# Designing a minibinder for a bacterial helix-turn-helix protein

The target is a bacterial helix-turn-helix conjugative transposon-like domain-containing protein.

Target sequence: MDKDQKHIPFAVIVAATNGDETAIQEILDFYDGYISKLSLRKLYDEYGNVYMVVDSELKGRIQAAVMDMIANFEIVVI

Starting binder: MKVRAVIDKDDDVTFQLLDDDGEVISEDTSLVELFKANGIEGSEDSLPLFEVLFKEMASSNPNVSFSIDLKDLMKAFSKLEEDN

In silico complex, binder last:
Amino acid sequence: MDKDQKHIPFAVIVAATNGDETAIQEILDFYDGYISKLSLRKLYDEYGNVYMVVDSELKGRIQAAVMDMIANFEIVVI
Amino acid sequence: MKVRAVIDKDDDVTFQLLDDDGEVISEDTSLVELFKANGIEGSEDSLPLFEVLFKEMASSNPNVSFSIDLKDLMKAFSKLEEDN
């Protein structure tokens, strides 16, 4: 792996699963580009031109879904 | 019923479906395929996102497993599919 590639530190993940709001926000920030990309929708003008715009409602729903998933993870030493 | 992610010896993430007794019912390296194989419907638009996130988190420490109750996972999915 490229040493510039970032991974979320395990300690941040553990804190987020325990409800630490700062840690949860760090995870959301880490994936913000990905979440924004998934929230794009097409917008057509009257001339038929297409634009890709962020659907803020969908983005918020994706963020909420990610938060719900993280909050319900159980981590077990194996 | 739970979904668990573990790192195998090849550094790949394997998803497991567990019954209420903790026994592995099914496993697959793809969360989408795991759901299909077990007749778990819904969330097809959501599964790739959650698979990416689940794999990334599960990869953070090979000495732990991450699991989530299937009901809680489906609840998280419903936030994306509320209007669909």

All structures here are computed, and every verdict on binding is a prediction from a modeled interface, not a measurement.

## L53I/S60V/F66L

Problem: On a binder helix, L53 touches target Y31, V66 and M69, and S60 touches target F10. On a binder strand, F66 meets target F10, I13, F73 and I75. What does L53I/S60V/F66L do?

Solution: It is predicted to improve binding and becomes the parent. I53 keeps the same partners, V60 adds target I13, and L66 retains only F73 and I75. Binder E56 gains a hydrogen bond to target Y31. Valine may suit the nonpolar F10/I13 patch better than serine, but no single mutation can be credited.

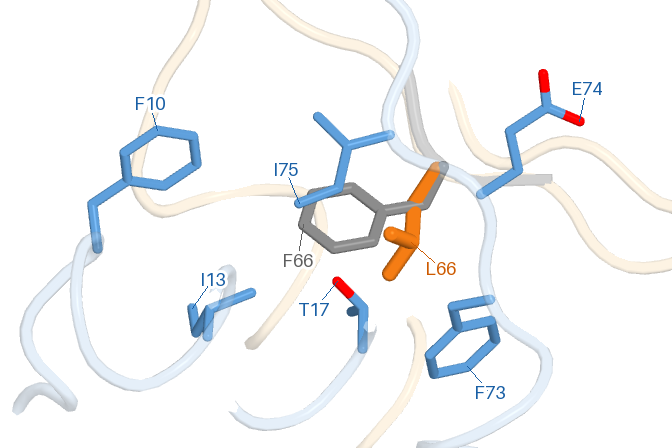
F66L beside target F10, I13, F73 and I75, with the old side chain gray, the new one orange and target residues blue. In every panel, a dashed line is a polar contact in that particular model; the text follows the consensus of the predictions, so the two can differ.

## S67E/L80I

Problem: Binder S67 pairs its backbone with target E74, while L80, on the last helix, rests against target R61, I62 and A65. How does S67E/L80I compare?

Solution: The design ranks better, and both mutations are carried forward. E67 keeps the backbone bond and reaches target V76, though its charge sits near the like charge of E74. I80 keeps I62 and A65 but leaves R61. The added V76 contact may help, but the contacts offer no clear explanation.

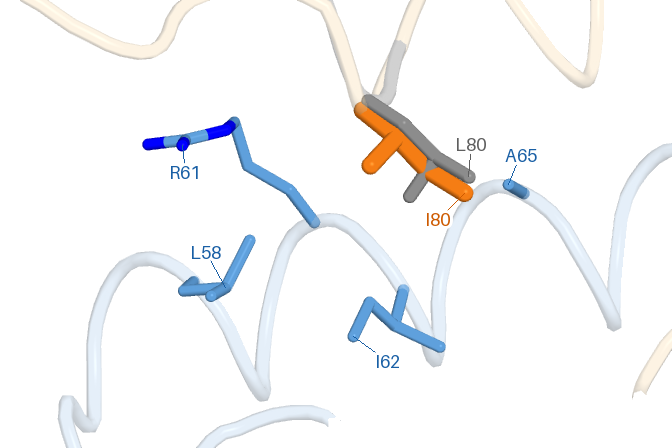
L80I with target L58, R61, I62 and A65.

## L66M/A76Y

Problem: In this parent, L66 touches target F73, and helical A76 faces target A65, D68 and M69. What follows from L66M/A76Y?

Solution: A weaker binder is expected, so the parent stays. M66 adds target I13 and I75, and Y76 hydrogen-bonds to target N72. However, binder D72 loses N72, and binder K79 loses packing against target A64 and D68. The tyrosine may crowd its neighbors off the target.

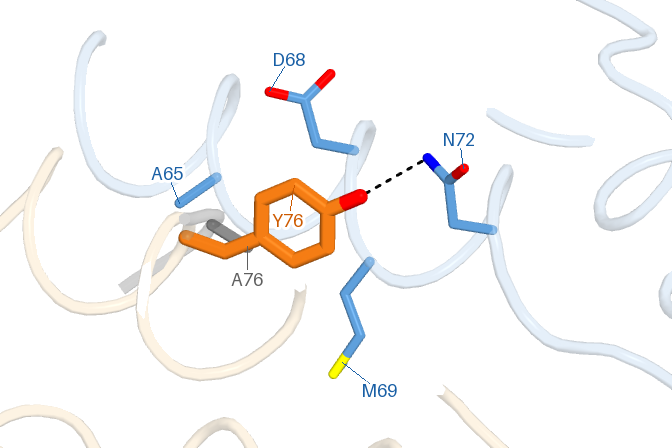
A76Y with target A65, D68, M69 and N72.

## F54L/A76I

Problem: Binder F54 lies against target F73, and A76 against target A65, D68 and M69. Where does F54L/A76I rank?

Solution: It ranks worse than the parent. L54 adds target M69 and I76 keeps alanine's partners, but the salt bridge from binder K2 to target E74 disappears, as do the E56 hydrogen bond and binder M57's contact with target I27. Reshaping these side chains may shift how the helices sit.

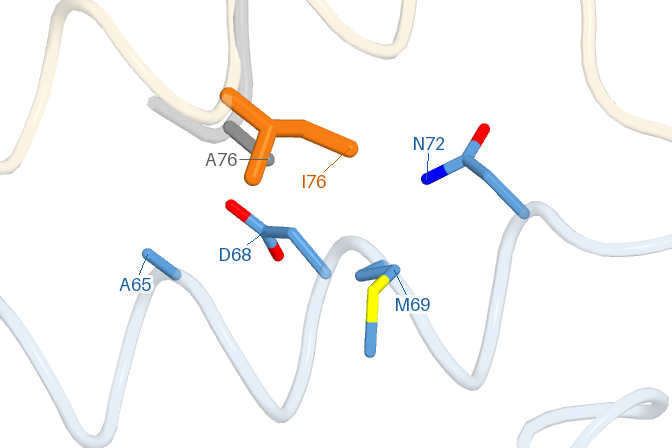
A76I with target A65, D68, M69 and N72.

## L49Y/L66D

Problem: Helical L49 of the binder meets target Y34, I35 and L38, and L66 meets target F73. What happens with L49Y/L66D?

Solution: This is predicted to impair binding severely. The complex cannot be modeled reliably, so new contacts are unknown. Placing a charged aspartate in nonpolar surroundings is probably costly, and tyrosine may also fit poorly.

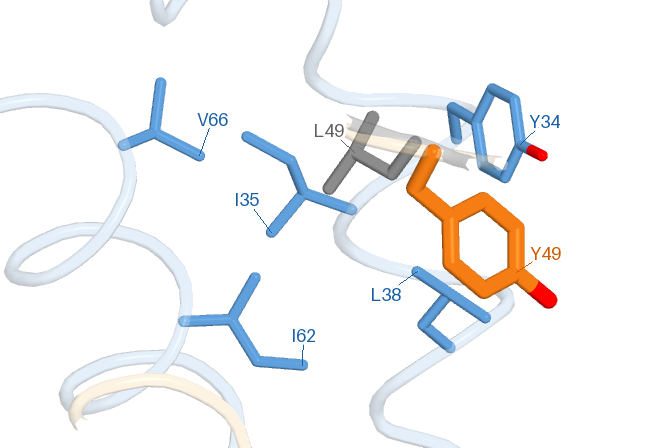
L49Y laid onto the parent's pose, near target Y34, I35 and L38.

## E67L/I68V/E82Q

Problem: Binder E67 pairs with target E74 and touches V76, I68 contacts target M69, N72 and F73, and loop residue E82 touches target R61. What is the effect of E67L/I68V/E82Q?

Solution: The ranking is essentially unchanged, and the parent is kept. L67 preserves the backbone bond and V76 contact without the charge repulsion. Binder V68 and A76 both lose target M69, and Q82 only grazes R61. Gains and losses may cancel, or each may matter little.

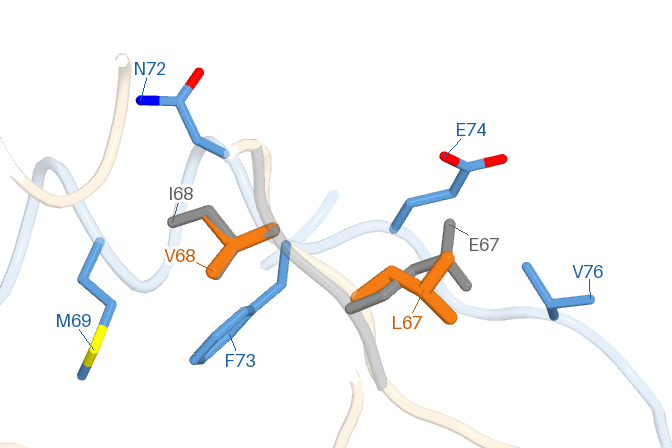
E67L and I68V with target M69, N72, F73, E74 and V76.

## M57Y/N61W/L66N

Problem: Binder M57 nestles among target I13, I27, I70 and F73. Loop residue N61 touches target F10, and L66 touches target F73. How does M57Y/N61W/L66N fare?

Solution: It ranks far worse. All three new residues keep the old partners, but binder E56 moves its hydrogen bond from target Y31 to the backbone of target I8, and binder L49 and F50 lose target I35 and V66, respectively. The large rings may displace the helix, and polar asparagine probably suits F73 poorly.

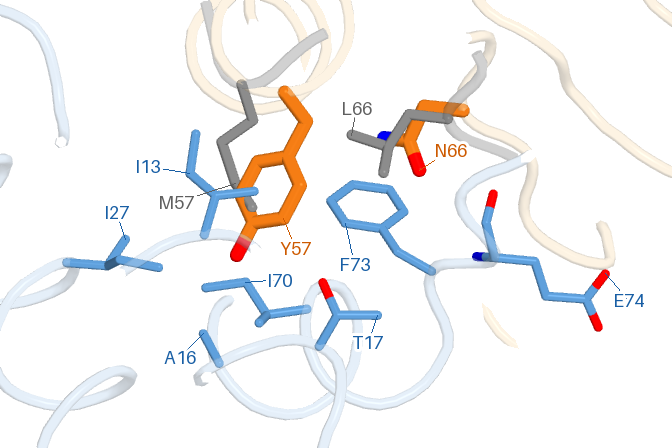
M57Y and L66N with target I13, I27, I70 and F73.

## L66V/D72T/K79Q

Problem: Binder L66 touches target F73, and D72 touches target N72. K79 lies along target A64 and A65 and forms a salt bridge with D68. What does L66V/D72T/K79Q change?

Solution: The mutations are predicted to impair binding. V66 and T72 keep their partners, while Q79 trades the salt bridge for hydrogen bonds to target D68 and the R61 backbone. The E56 hydrogen bond also goes. Losing the charge pair may contribute, as may shortening residue 66.

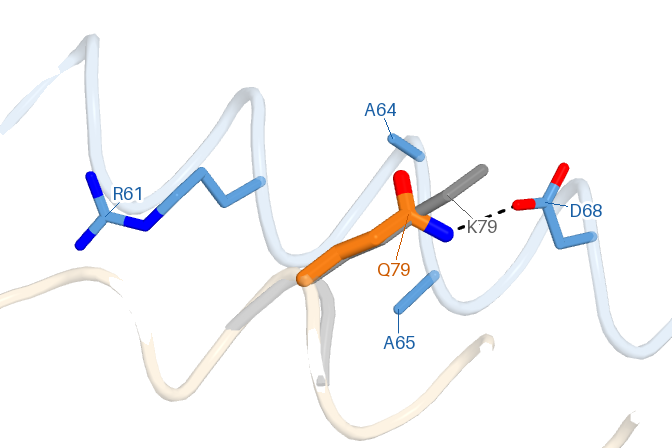
K79Q with target R61, A64, A65 and D68.

## L49A/L66F/E82R

Problem: Binder L49 covers target Y34, I35 and L38, L66 meets target F73, and E82 meets target R61. What should we expect from L49A/L66F/E82R?

Solution: The design is expected to be a much weaker binder. F66 regains target F10, I13 and I75, but A49 reaches only L38, and R82 puts a positive charge beside R61. Lost packing and repulsion are plausible causes, and the broader phenylalanine contacts do not rescue the design.

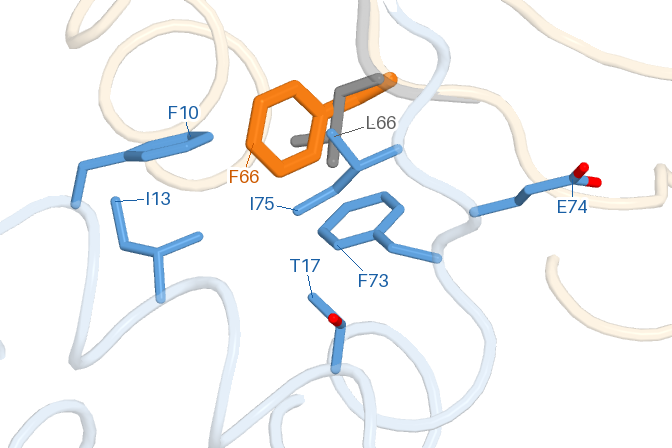
L66F with target F10, I13, F73 and I75.

## I53L/N61D/A76I

Problem: Binder I53 touches target Y31, V66 and M69, N61 touches target F10, and A76 faces target A65, D68 and M69. How does I53L/N61D/A76I compare?

Solution: It ranks much worse, although each new residue keeps the same partners. Elsewhere, binder M57, D72 and K79 lose target I27, N72 and A64, respectively. Aspartate may be unwelcome against the F10 ring, and isoleucine may be too bulky at 76.

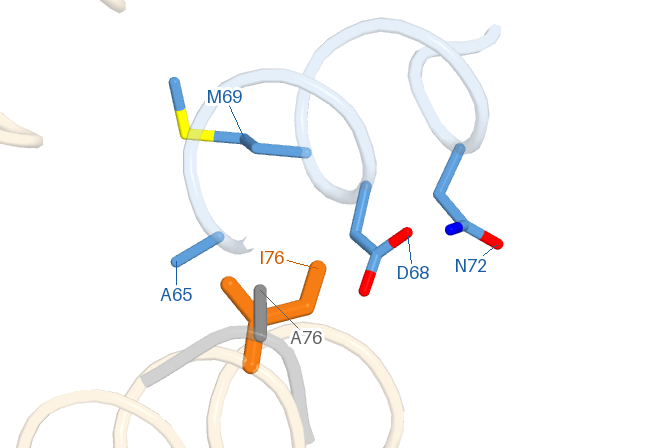
A76I with target A65, D68, M69 and N72.

## N61D/L66V

Problem: Binder N61 and L66 touch the target's aromatic F10 and F73, respectively. What results from N61D/L66V?

Solution: A far weaker binder is expected. Both contacts persist, and binder V52 and I53 gain target Y31 and I70, but binder E56 leaves Y31 and L49 leaves target I35. Both designs containing N61D fall sharply, which casts suspicion on a charge beside F10 without isolating it.

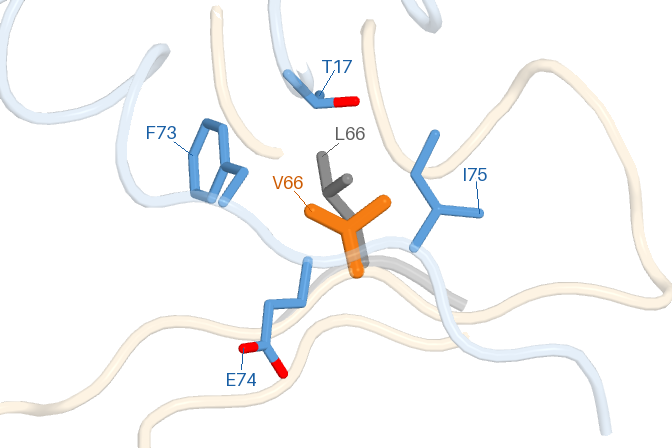
L66V with target T17, F73, E74 and I75.

## V64I/E67P

Problem: On the binder's pairing strand, V64 contacts target F10, I75 and V77, while E67 bonds to the backbone of target E74 and touches V76. What does V64I/E67P do?

Solution: The pair is predicted to impair binding greatly. I64 keeps valine's partners, and P67 still touches V76, but the backbone bond is gone. Proline has no amide hydrogen to donate, so disrupted strand pairing is the likely cause.

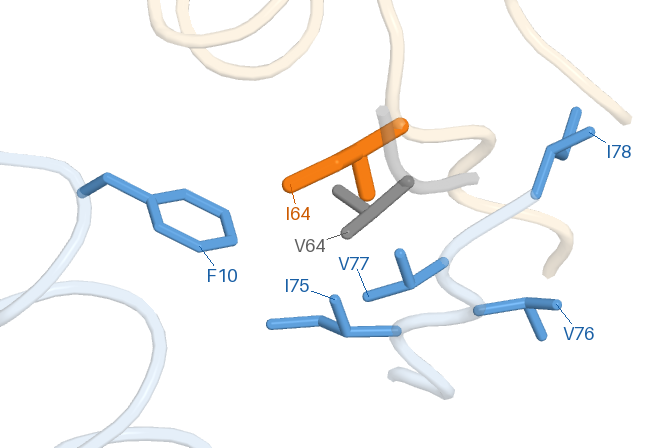
V64I with target F10, I75, V76 and V77.

## F54E/L73I

Problem: Binder F54 rests on target F73, and binder L73, on the last helix, rests on target M69. Where does F54E/L73I land?

Solution: It ranks far worse, and no dependable bound arrangement emerges. Glutamate replaces a nonpolar ring with a charge, probably disturbing the interface or the binder's own fold. The share due to L73I is unknown.

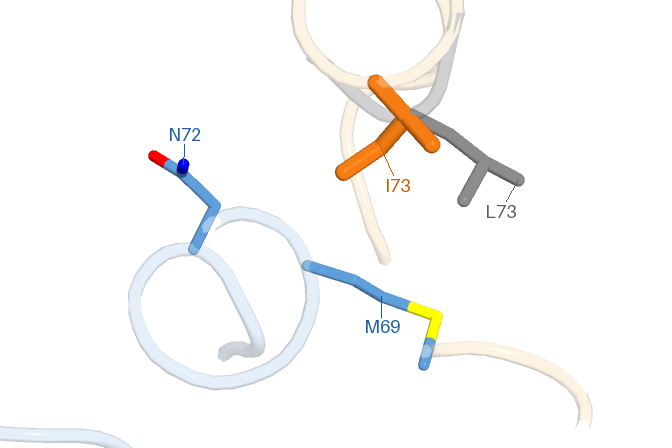
L73I laid onto the parent's pose, near target M69 and N72.

## P48S/V64A

Problem: Binder P48 just brushes target Y34, while V64 meets target F10, I75 and V77. What comes of P48S/V64A?

Solution: The design is expected to be a weaker binder. S48 remains marginal, and A64 keeps only F10. Binder L49 also trades target Y34 and I35 for I62. Alanine seems too short to reach the target strand, though replacing proline may also move the helix.

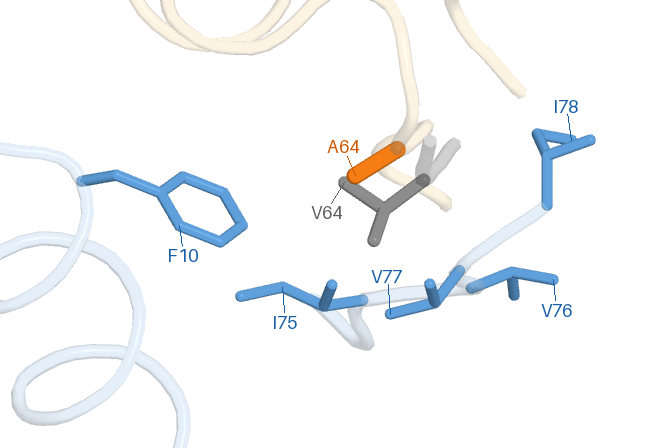
V64A with target F10, I75, V76 and V77.

## P48Y/M57Y/E67V

Problem: Binder P48 skims target Y34, M57 sits among target I13, I27, I70 and F73, and E67 pairs with target E74 beside V76. How does P48Y/M57Y/E67V rank?

Solution: It ranks much worse. Y48 finds no lasting partner, Y57 keeps methionine's partners, and V67 keeps the backbone bond but loses V76. As in the earlier M57Y design, binder L49 loses target I35, F50 loses target V66, and E56 loses its bond to target Y31. The repetition suggests that tyrosine at 57 shifts the helix.

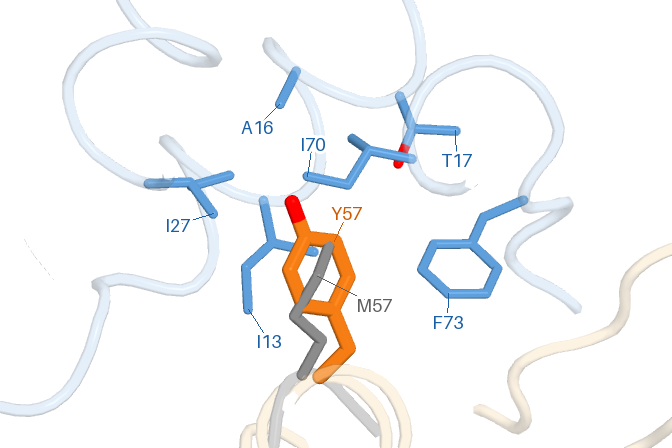
M57Y with target I13, I27, I70 and F73.

## I53F/K79Y

Problem: Binder I53 contacts target Y31, V66 and M69, and K79 contacts target A64 and A65 while bridging to D68. What is the verdict on I53F/K79Y?

Solution: Binding is predicted to be heavily impaired. F53 spreads onto target Y34 and I35, which binder L49 loses, so the ring may displace its neighbor. Y79 keeps its packing but cannot form the salt bridge, and a new one from binder K75 to D68 does not rescue the design.

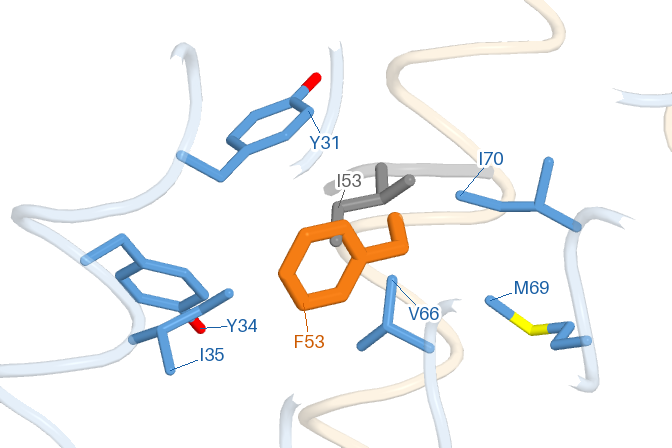
I53F with target Y31, Y34, I35, V66 and M69.

## D45G/A76S

Problem: Binder loop residue D45 lightly touches target L38, and A76 faces target A65, D68 and M69. What about D45G/A76S?

Solution: The design ranks worse. G45 has no stable target contact. S76 hydrogen-bonds to D68 and the M69 backbone but loses A65, and binder L49 trades target I35 for I62. The new bonds may not repay the cost of burying a hydroxyl, and glycine may loosen the loop.

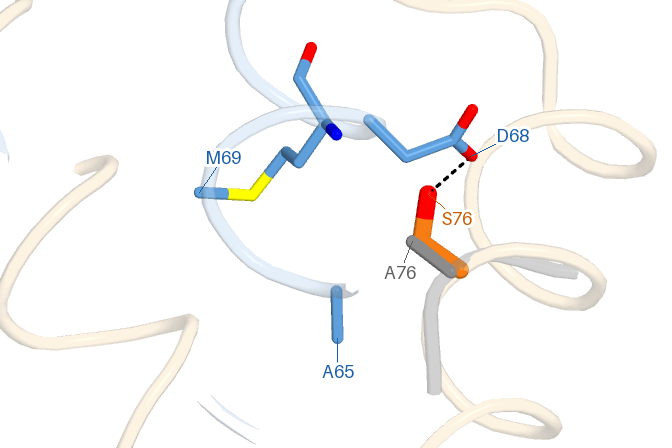
A76S with target A65, D68 and M69.

## What the predictions favor

The best design carries L53I/S60V/F66L/S67E/L80I and ranks far better than the start.

Final binder: MKVRAVIDKDDDVTFQLLDDDGEVISEDTSLVELFKANGIEGSEDSLPLFEVIFKEMASVNPNVSLEIDLKDLMKAFSKIEEDN

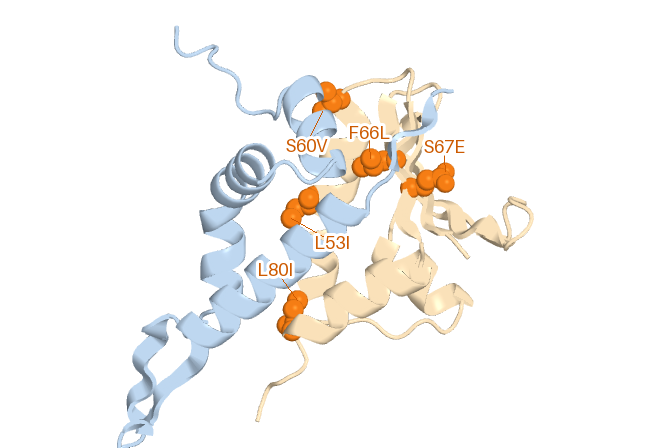
The final complex, with the target pale blue, the binder pale orange and side chains that differ from the start as orange spheres.

Because mutations always came in groups, preferences at single positions are inferences. The predictions favor a nonpolar helix face: binder L49 and I53 against the target's Y31-to-L38 helix, F50 against target A65, V66 and M69, F54 and flexible M57 against target F73, and V60 against target F10 and I13. Binder E56 adds a hydrogen bond to target Y31.

They also favor intact backbone pairing of binder N63, S65 and E67 with target I78, V76 and E74, supported by nonpolar V64 and L66. Position 67 appears to accept glutamate or leucine. On the binder's last helix, they favor small A76 near target M69, positive K79 opposite target D68, and nonpolar I80 against target I62 and A65.

The changes to avoid, by these predictions, are acidic residues at binder positions 54, 61 and 66, aromatic rings at 49, 53 and 57, alanine at 49 or 64, anything larger than alanine at 76, proline at 67, and a positive charge facing target R61.